# An antibody Fv against ThiS

Our target is the sulfur carrier protein ThiS, from Bacteroidota.

Target sequence: MKIILNNREEVFEQDKITVNQLLELKSFSFKMLVIKLNGQLIKKTDYDTTFVQDGDDLMVLHLISGG

Starting antibody: VH: EVQLVESGGGLVQPGGSLRLSCAASGFTLSSYNMSWVRQAPGKGLEWVANILKLTGAIYYLDSLKGRFTISRDNAKNSLYLQMNSLRAEDTAVYYCARLDRDMGNALDPWGQGTLVTVSS VL: DIQMTQSPSSLSASVGDRVTITCRASQGIYGEVAWYQQKPGKAPKLLLYATDDLQSGVPSRFSGSGSGTDFTLTISSLQPEDFATYYCQQTEDIRTTFGQGTKVEIK

This is the structural model for those sequences.
């Protein structure tokens, strides 16, 4: 599949994968993540049941906590 | 109680092969990403390979691709590294380690390591 | 690939000293940096992950900081058991890389 990930084109061998599988492949393990799939916020509890497929727009945003 | 134990190291001639094993106890190996890391005598740590739990995707250090094969046997709760066409520069202690996404993809625990010596 | 350049390569210190070890990434990263302690003949031991998160069972004298390209491990008051070699690791990329190590020796 071909998607837009963080405003850049990204190609994956799989035709569709879950959000959690995509995070694994990209080595995303940031605490305080915000994920939007086609503009829709995806809760962490839905990472294993939400699919990413060809043509999707995925944003994986790292929230920085001030100290 | 969480443990990794490597075995299968030894002395081998250049061009030879070895299969390393890593037995896991205290956790289900297939529930985690797993890694091999090596350390040449007196040298630093060098990542060798990963196998991912969800996708099954496998990644190698580029210079080792085609010579080394990572695999796992979920029934035996074990990780393997098949090493072919061994060279002197492959001489190292080989560690298996658990990769934990909830810990920033850091490695914990590590096994005690198994020594591979490639000598003519 | 993201390279990690660790400095110094070695240092000598006394018990009670404050020790700082630095790691520089070849490009900006979001802070997936781990730190390990290794004693001779032993496997590495995880100290810190995600820049500043302390692993369970690791003394609070160990701390981490950094952002972008520059990351540090600090030991606030060096203890006899802290003489070891320390490695940083970037885990930002699946093709993870380690710094070359810093040996902390008794002065």
């Amino acid at each position: 599949m071909k998607i837009i990930l963080n405003n850049r084109e990204e190609v994956f061998e799989q035709d569709k994968i879950t959000v959690n599988q995509l995070l694994e492949l990209k080595s995303f393990s940031f605490k305080m993540l915000v994920i939007k799939l086609n503009g829709q916020l995806i809760k962490k509890t839905d990472y294993d049941t939400t699919f990413v497929q060809d043509g999707d727009d995925l944003m994986v945003l790292h929230l920085i906590s001030g100290g | 109680e969480v443990q990794l134990v490597e075995s299968g190291g030894g002395l081998v001639q250049p061009g030879g092969s070895l299969r390393l094993s890593c037995a896991a106890s205290g956790f289900t190996l297939s529930s985690y990403n797993m890694s091999w890391v090596r350390q040449a005598p007196g040298k630093g740590l060098e990542w060798v390979a990963n196998i991912l739990k969800l996708t099954g995707a496998i990644y190698y250090l580029d210079s080792l691709k085609g010579r080394f094969t990572i695999s796992r046997d979920n029934a035996k709760n074990s990780l393997y590294l098949q090493m072919n066409s061994l060279r002197a520069e492959d001489t190292a202690v080989y560690y298996c380690a658990r990769l934990d996404r909830d810990m920033g993809n850091a490695l914990d625990p590590w096994g005690q390591g198994t020594l591979v010596t490639v000598s003519s | 690939d993201i390279q990690m350049t660790q400095s110094p390569s070695s240092l000598s210190a006394s018990v009670g000293d404050r020790v700082t070890i630095t790691c520089r990434a070849s490009q900006g990263i979001y802070g997936e940096v781990a730190w390990y302690q290794q004693k001779p003949g032993k496997a590495p031991k995880l100290l810190l992950y995600a820049t500043d998160d302390l692993q369970s069972g690791v003394p609070s004298r160990f701390s981490g900081s950094g952002s972008g390209t520059d990351f540090t491990l600090t030991i606030s008051s060096l203890q006899p058991e802290d003489f070891a070699t320390y490695y940083c690791q970037q885990t930002e990329d699946i093709r993870t890389t380690f710094g070359q190590g810093t040996k902390v020796e008794i002065k």

Every structure here, and every gain, loss or tie, is a computed estimate rather than a measurement.

## The loops near target Lys44 and Leu25

Let's begin with heavy Asp102→Glu, numbering sequentially along each chain. This aspartate sits in CDR-H3 and has no stable contact with the target. The mutant scores level with the starting design, which remains the current lead. The longer glutamate does form a salt bridge with target Lys44, but that alone brings no evident benefit.

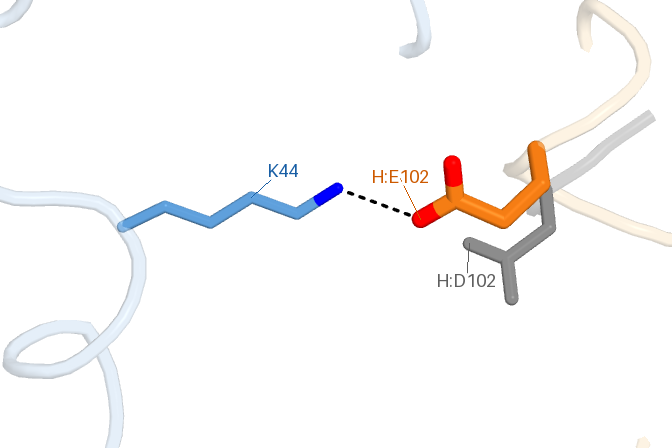
Heavy Asp102→Glu beside target Lys44, with the old side chain gray, the new one orange and the target blue. Here and below, any dashes link polar atoms that lie close in one sampled model; the text goes by what most predictions agree on, which may be fewer bonds.

Now take light Gln55→His, in CDR-L2, where the glutamine has no lasting hold on the target. The change is predicted to be harmless, though no help, and is dropped. Histidine doesn't engage the target either, which is probably why nothing moves.

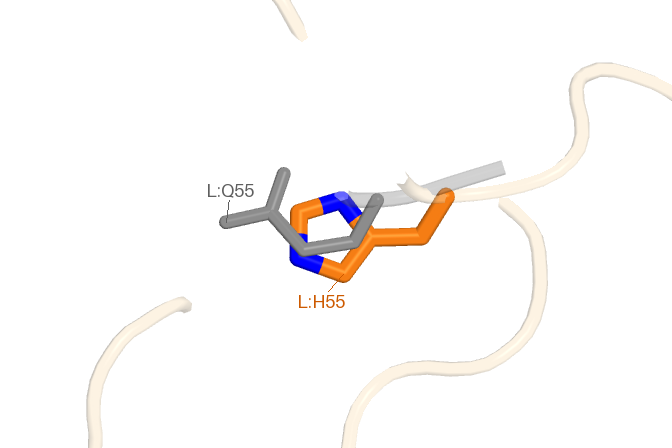
Light Gln55→His, with no target residue near enough to draw.

What about heavy Ala57→Val? This CDR-H2 alanine just grazes target Leu25. The mutant is predicted to bind about as well as the current lead, so alanine stays. The valine's placement is uncertain, and we can't offer a structural explanation.

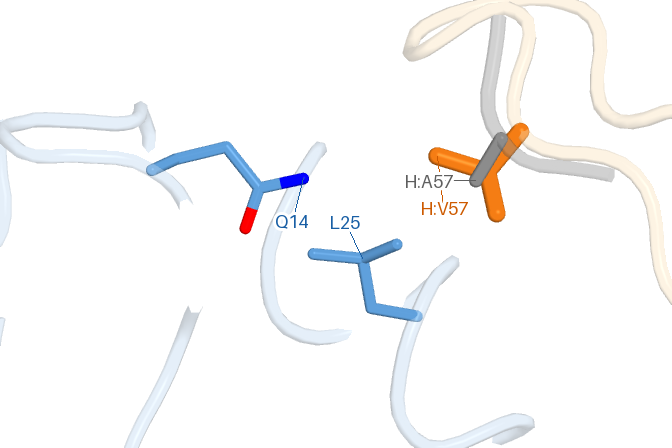
Heavy Ala57→Val with target Gln14 and Leu25.

## The light chain at target Ser27 and Lys31

Over in CDR-L3 we have light Ile94→Gly, which removes a side chain resting against Ser27 in a target loop. This mutant scores far above the starting design and becomes the current lead.

Look at what happens around it. The glycine's backbone hydrogen-bonds to target Ser27. Next door, light Asp93 gains both a salt bridge and a backbone-to-backbone hydrogen bond with target Lys26, while light Tyr30 settles against target Phe28. Light Glu32 gives up its contacts with target Ser29. The likely explanation is that a small, flexible residue lets the two backbones meet where a branched one holds them apart.

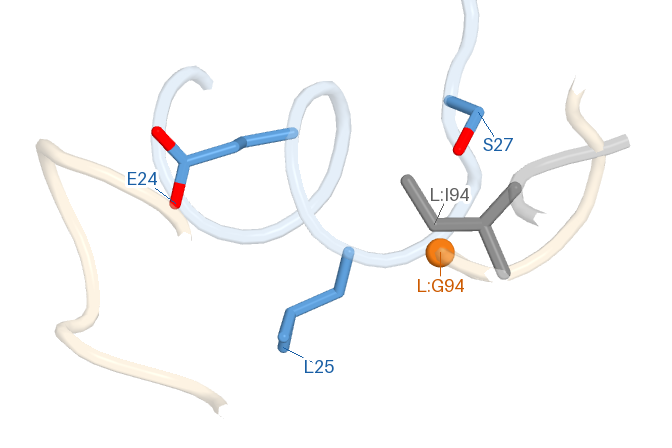
Light Ile94→Gly with target Glu24, Leu25 and Ser27.

Next comes light Asp53→Ser, at a CDR-L2 aspartate that forms a salt bridge with target Lys31. It is expected neither to help nor to hurt, and we keep the aspartate. Serine makes no stable contact, so the bridge seems dispensable, perhaps because light Asp52 pairs with the same lysine.

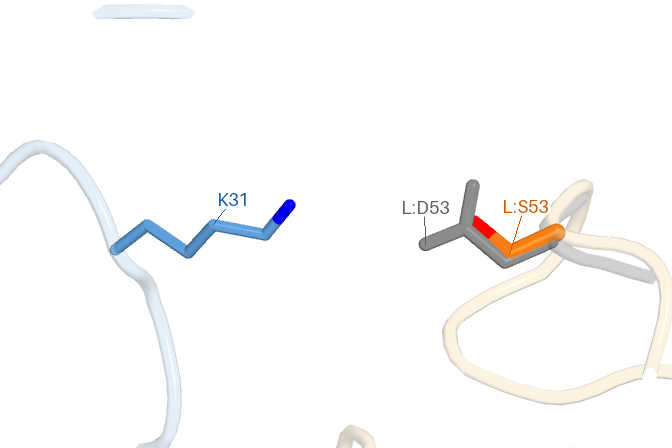
Light Asp53→Ser beside target Lys31.

## The heavy chain around target Glu24

Heavy Asn33→Ser alters a CDR-H1 residue that brushes Glu24, on a target helix. The change is predicted to boost binding, and it joins the current lead. Serine also only brushes that glutamate, but heavy Arg101 now lies against target Phe28. A smaller residue may give neighbouring loops room to settle, although its own contacts don't explain the gain.

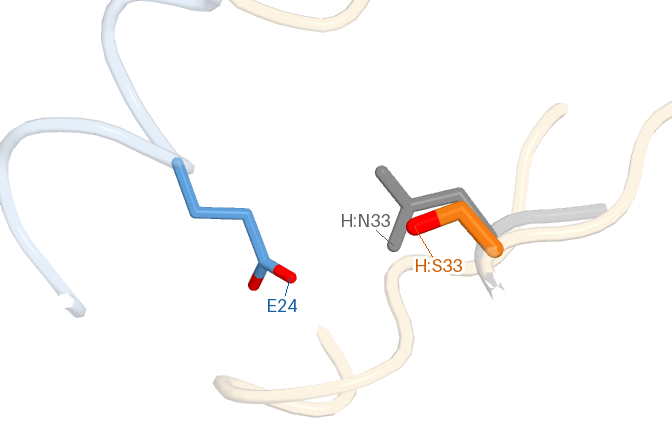
Heavy Asn33→Ser beside target Glu24.

That brings us to heavy Arg101→Met. This CDR-H3 arginine hydrogen-bonds to target Asn20 and stretches across target Leu23, Glu24, Phe28 and Ser29. The mutant is predicted to bind worse, so arginine stays. Methionine retains only the packing against Glu24. It is long, but presumably can't stand in for a charged tip that donates hydrogen bonds.

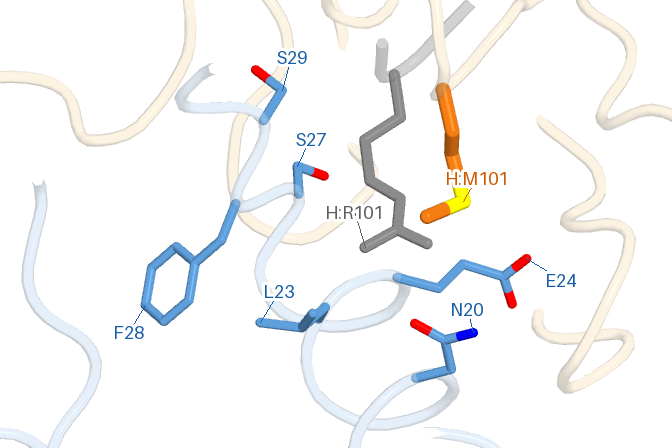
Heavy Arg101→Met among target Asn20, Leu23, Glu24, Phe28 and Ser29.

Now consider three changes together: heavy Lys53→Ser, heavy Tyr59→Arg and heavy Asp102→Glu. In CDR-H2, the lysine's backbone hydrogen-bonds to target Glu24 and the tyrosine skims target Leu25; the aspartate has no regular partner. The combination scores above the current lead, and all three are carried forward.

Serine keeps the backbone bond to Glu24 and adds another through its hydroxyl. Arginine still only skims Leu25. Glutamate leans on target Phe30 and pairs with target Lys44. Meanwhile, light Glu32 recovers contact with target Ser29, and heavy Arg101 lets go of target Leu23, Phe28 and Ser29. The new polar contacts may account for the gain, but we can't credit any single change. Remember that the glutamate alone was neutral in the starting design.

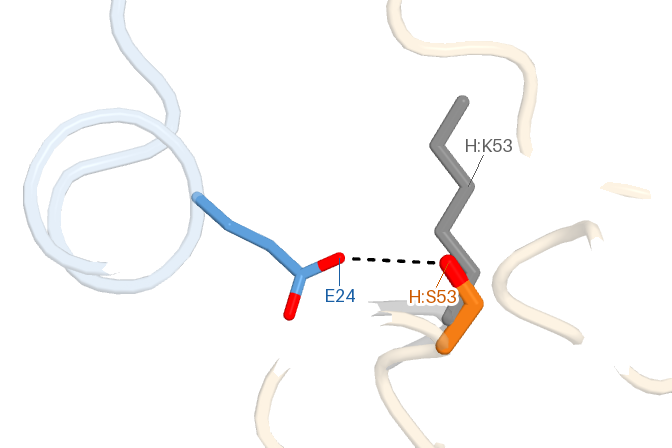
Heavy Lys53→Ser beside target Glu24.

## CDR-L1 and CDR-H1

Light Gly31→Pro puts a ring into CDR-L1, where glycine makes glancing contact with target Ser27. It is predicted to diminish binding and is set aside. Proline finds no stable partner. Light Tyr30 picks up target His62, but light Glu32 stops packing against target Ser29, light Ala50 loses a backbone hydrogen bond to target Lys31, and heavy Glu102 loses its salt bridge. Proline's restricted backbone probably shifts the fit well beyond its own loop.

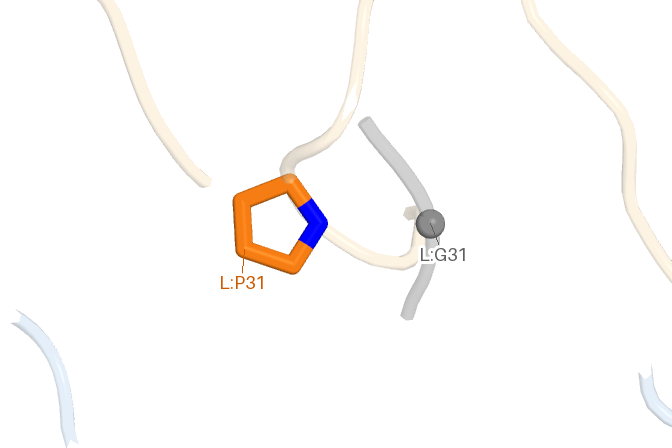
Light Gly31→Pro, with the old binder overlaid on the new pose and no target residue near enough to draw.

We return to CDR-H1 for heavy Ser33→Gly, where serine lightly touches target Glu24. The mutant scores about even with the current lead, which keeps its serine. Glycine loses even that faint contact, suggesting that smallness matters more here than the hydroxyl.

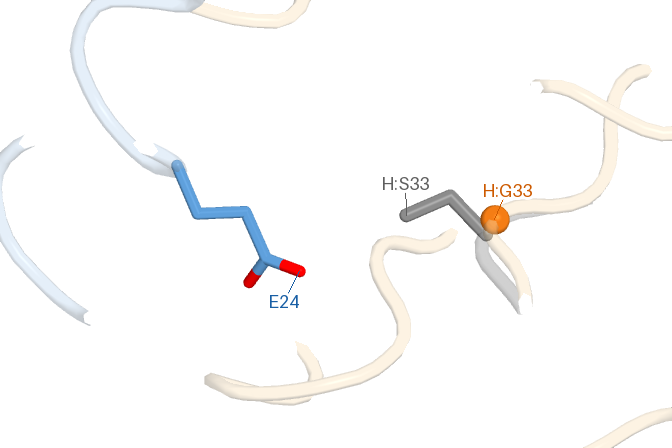
Heavy Ser33→Gly with target Glu24.

Light Glu32→Lys reverses a charge in CDR-L1, at a glutamate that sits against target Ser29 and hydrogen-bonds to it. This is expected to hurt, and glutamate stays. Lysine hardly meets the serine, and the bond from light Ala50 to target Lys31 disappears. A likely reason is that lysine's side chain can't accept a hydrogen bond; its charge may also be unwelcome near Lys31.

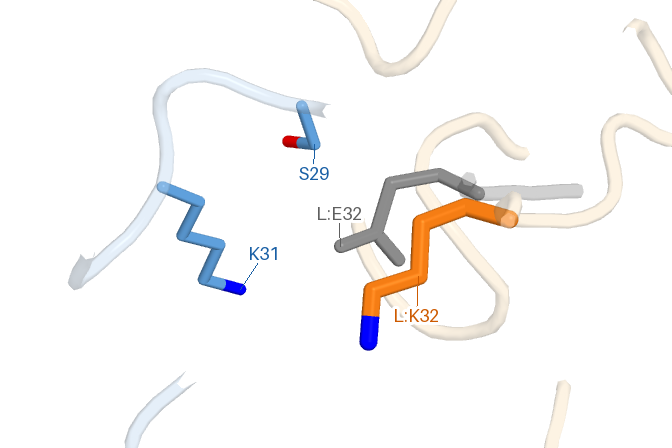
Light Glu32→Lys with target Ser29 and Lys31.

## CDR-H2, CDR-L3 and their neighbours

Consider heavy Leu54→Asp. The leucine lies against target Asn20 and Gln21, while its backbone hydrogen-bonds to target Glu24. The mutant scores below the current lead and goes no further. Aspartate keeps the backbone bond and the Gln21 contact, but loses Asn20 and sits close to target Asp48. Repulsion and lost packing seem to outweigh a new salt bridge between heavy Arg101 and target Glu24.

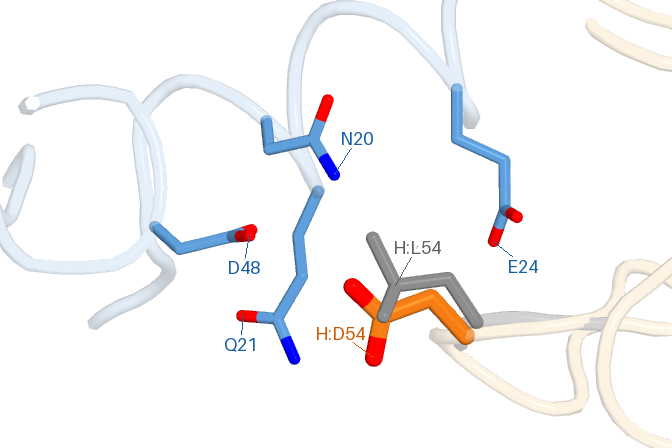
Heavy Leu54→Asp among target Asn20, Gln21, Glu24 and Asp48.

Two positions along is heavy Gly56→Glu, where glycine only just reaches target Glu24. The change is predicted to be harmless, but offers no gain and isn't kept. The contact remains marginal, so the added charge probably stays clear of the target's.

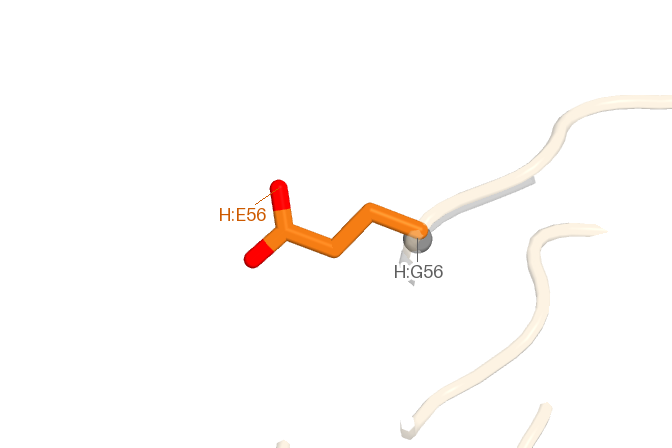
Heavy Gly56→Glu, with no target residue close enough to show.

Here is another combination: heavy Ser33→Glu, heavy Ser53→Lys and light Glu32→Asn. The first serine grazes target Glu24, the second hydrogen-bonds to it, and the light-chain glutamate holds target Ser29. This mutant is predicted to bind far worse, and none of it is kept.

Heavy Glu33 now puts a negative charge beside target Glu24, heavy Lys53 retains only the backbone bond, and light Asn32 merely brushes target Ser29 and Phe30. Heavy Arg101 rearranges its contacts, and the links from heavy Glu102 to target Lys44 and light Ala50 to target Lys31 break. Repulsion and lost hydrogen bonds plausibly both contribute, but we can't separate them.

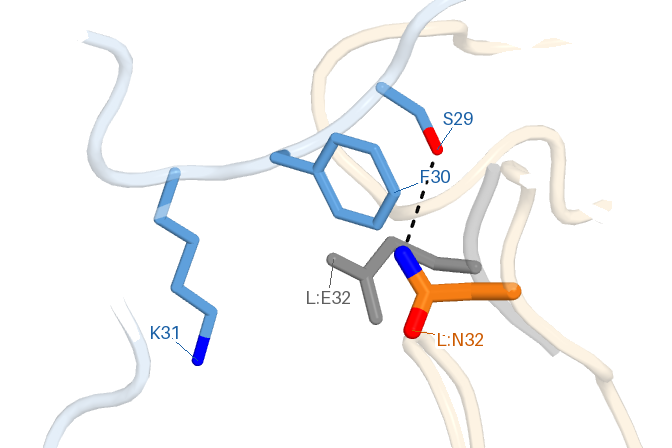
Light Glu32→Asn with target Ser29, Phe30 and Lys31.

Light Asp93→Glu lengthens an acid in CDR-L3. The aspartate forms a salt bridge with target Lys26, bonds through its backbone to target Lys26 and Ser27, and lies near the like-charged target Glu10. Predicted binding is essentially unchanged, so aspartate stays. Glutamate preserves all of this and adds some packing against Lys26, suggesting that either length serves.

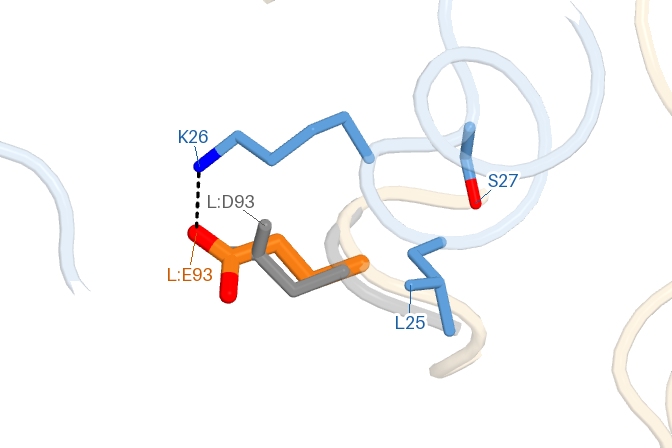
Light Asp93→Glu with target Leu25, Lys26 and Ser27.

Now put together heavy Arg59→Tyr, heavy Glu102→Asp and light Gly94→Pro. The arginine skims target Leu25, the glutamate engages target Phe30 and Lys44, and the glycine's backbone bonds to target Ser27. The mutant scores far below the current lead and is discarded.

Tyrosine still skims Leu25, aspartate reaches neither partner, and proline presses against Ser27 without the hydrogen bond. Target Phe30 loses heavy Arg101 and gains light Tyr30 and Glu32, while target Phe28 loses light Tyr30. Proline lacks both glycine's flexibility and its backbone NH, which fits our earlier reading, but the two reversions may share the responsibility.

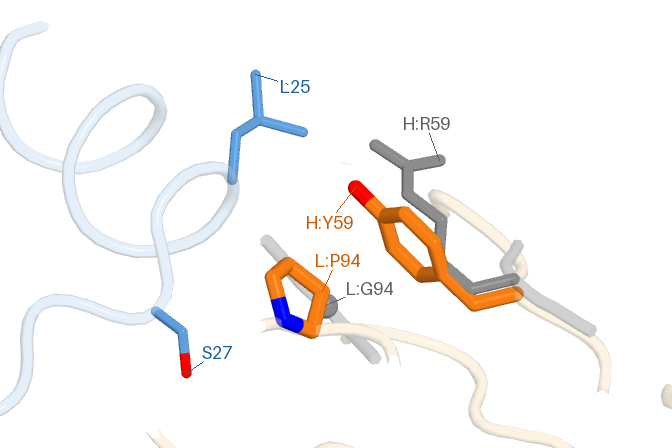
Light Gly94→Pro and heavy Arg59→Tyr with target Leu25 and Ser27.

And heavy Ser53→His? Serine bonds to target Glu24 through both backbone and hydroxyl. The mutant scores on a par with the current lead, and serine stays. Histidine makes only the backbone bond, so the hydroxyl's contribution appears to be optional.

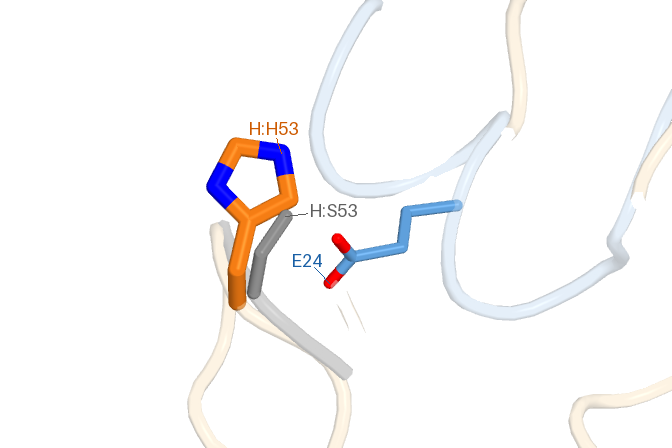
Heavy Ser53→His beside target Glu24.

## The interface as a whole

The best design carries light Ile94→Gly with heavy Asn33→Ser, Lys53→Ser, Tyr59→Arg and Asp102→Glu. It is predicted to bind far better than the start, and its interface is modelled with confidence.

Its sequence: VH: EVQLVESGGGLVQPGGSLRLSCAASGFTLSSYSMSWVRQAPGKGLEWVANILSLTGAIRYLDSLKGRFTISRDNAKNSLYLQMNSLRAEDTAVYYCARLDREMGNALDPWGQGTLVTVSS VL: DIQMTQSPSSLSASVGDRVTITCRASQGIYGEVAWYQQKPGKAPKLLLYATDDLQSGVPSRFSGSGSGTDFTLTISSLQPEDFATYYCQQTEDGRTTFGQGTKVEIK

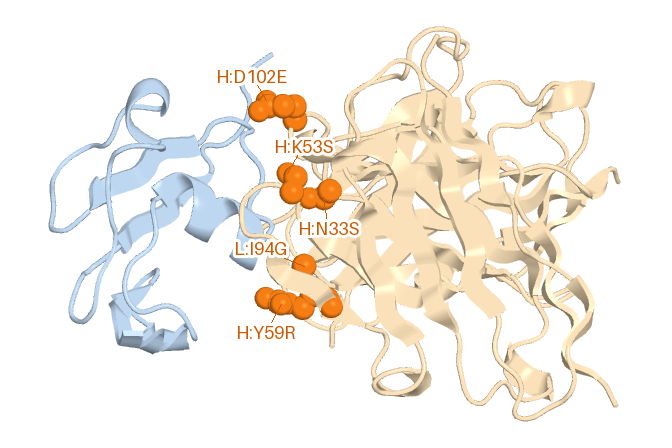
The whole final complex, with the target pale blue, the binder pale orange and side chains that differ from the start as orange spheres.

So what does this target want? At target Lys26 and Ser27, the predictions favor close backbone contact, with glycine at light 94, the clearest single gain, and either acid at light 93. Further along, they favor glutamate at light 32 for target Ser29 and glycine at light 31. Target Lys31 pairs with light Asp52 and Asp53, though the latter can be spared.

On the target helix, they favor leucine at heavy 54 against Asn20 and Gln21, arginine at heavy 101 bonding to Asn20, and a small residue at heavy 33. The backbone of heavy 53 to 55 holds target Glu24, with some freedom in the side chain at heavy 53. Glutamate at heavy 102 reaches target Lys44, although it appears in a gain only alongside other changes.

The predictions argue against aspartate at heavy 54, methionine at heavy 101, lysine at light 32, proline at light 31 and isoleucine at light 94. Proline at light 94 and an acid at heavy 33 also look worth avoiding, though that evidence comes only from combined changes.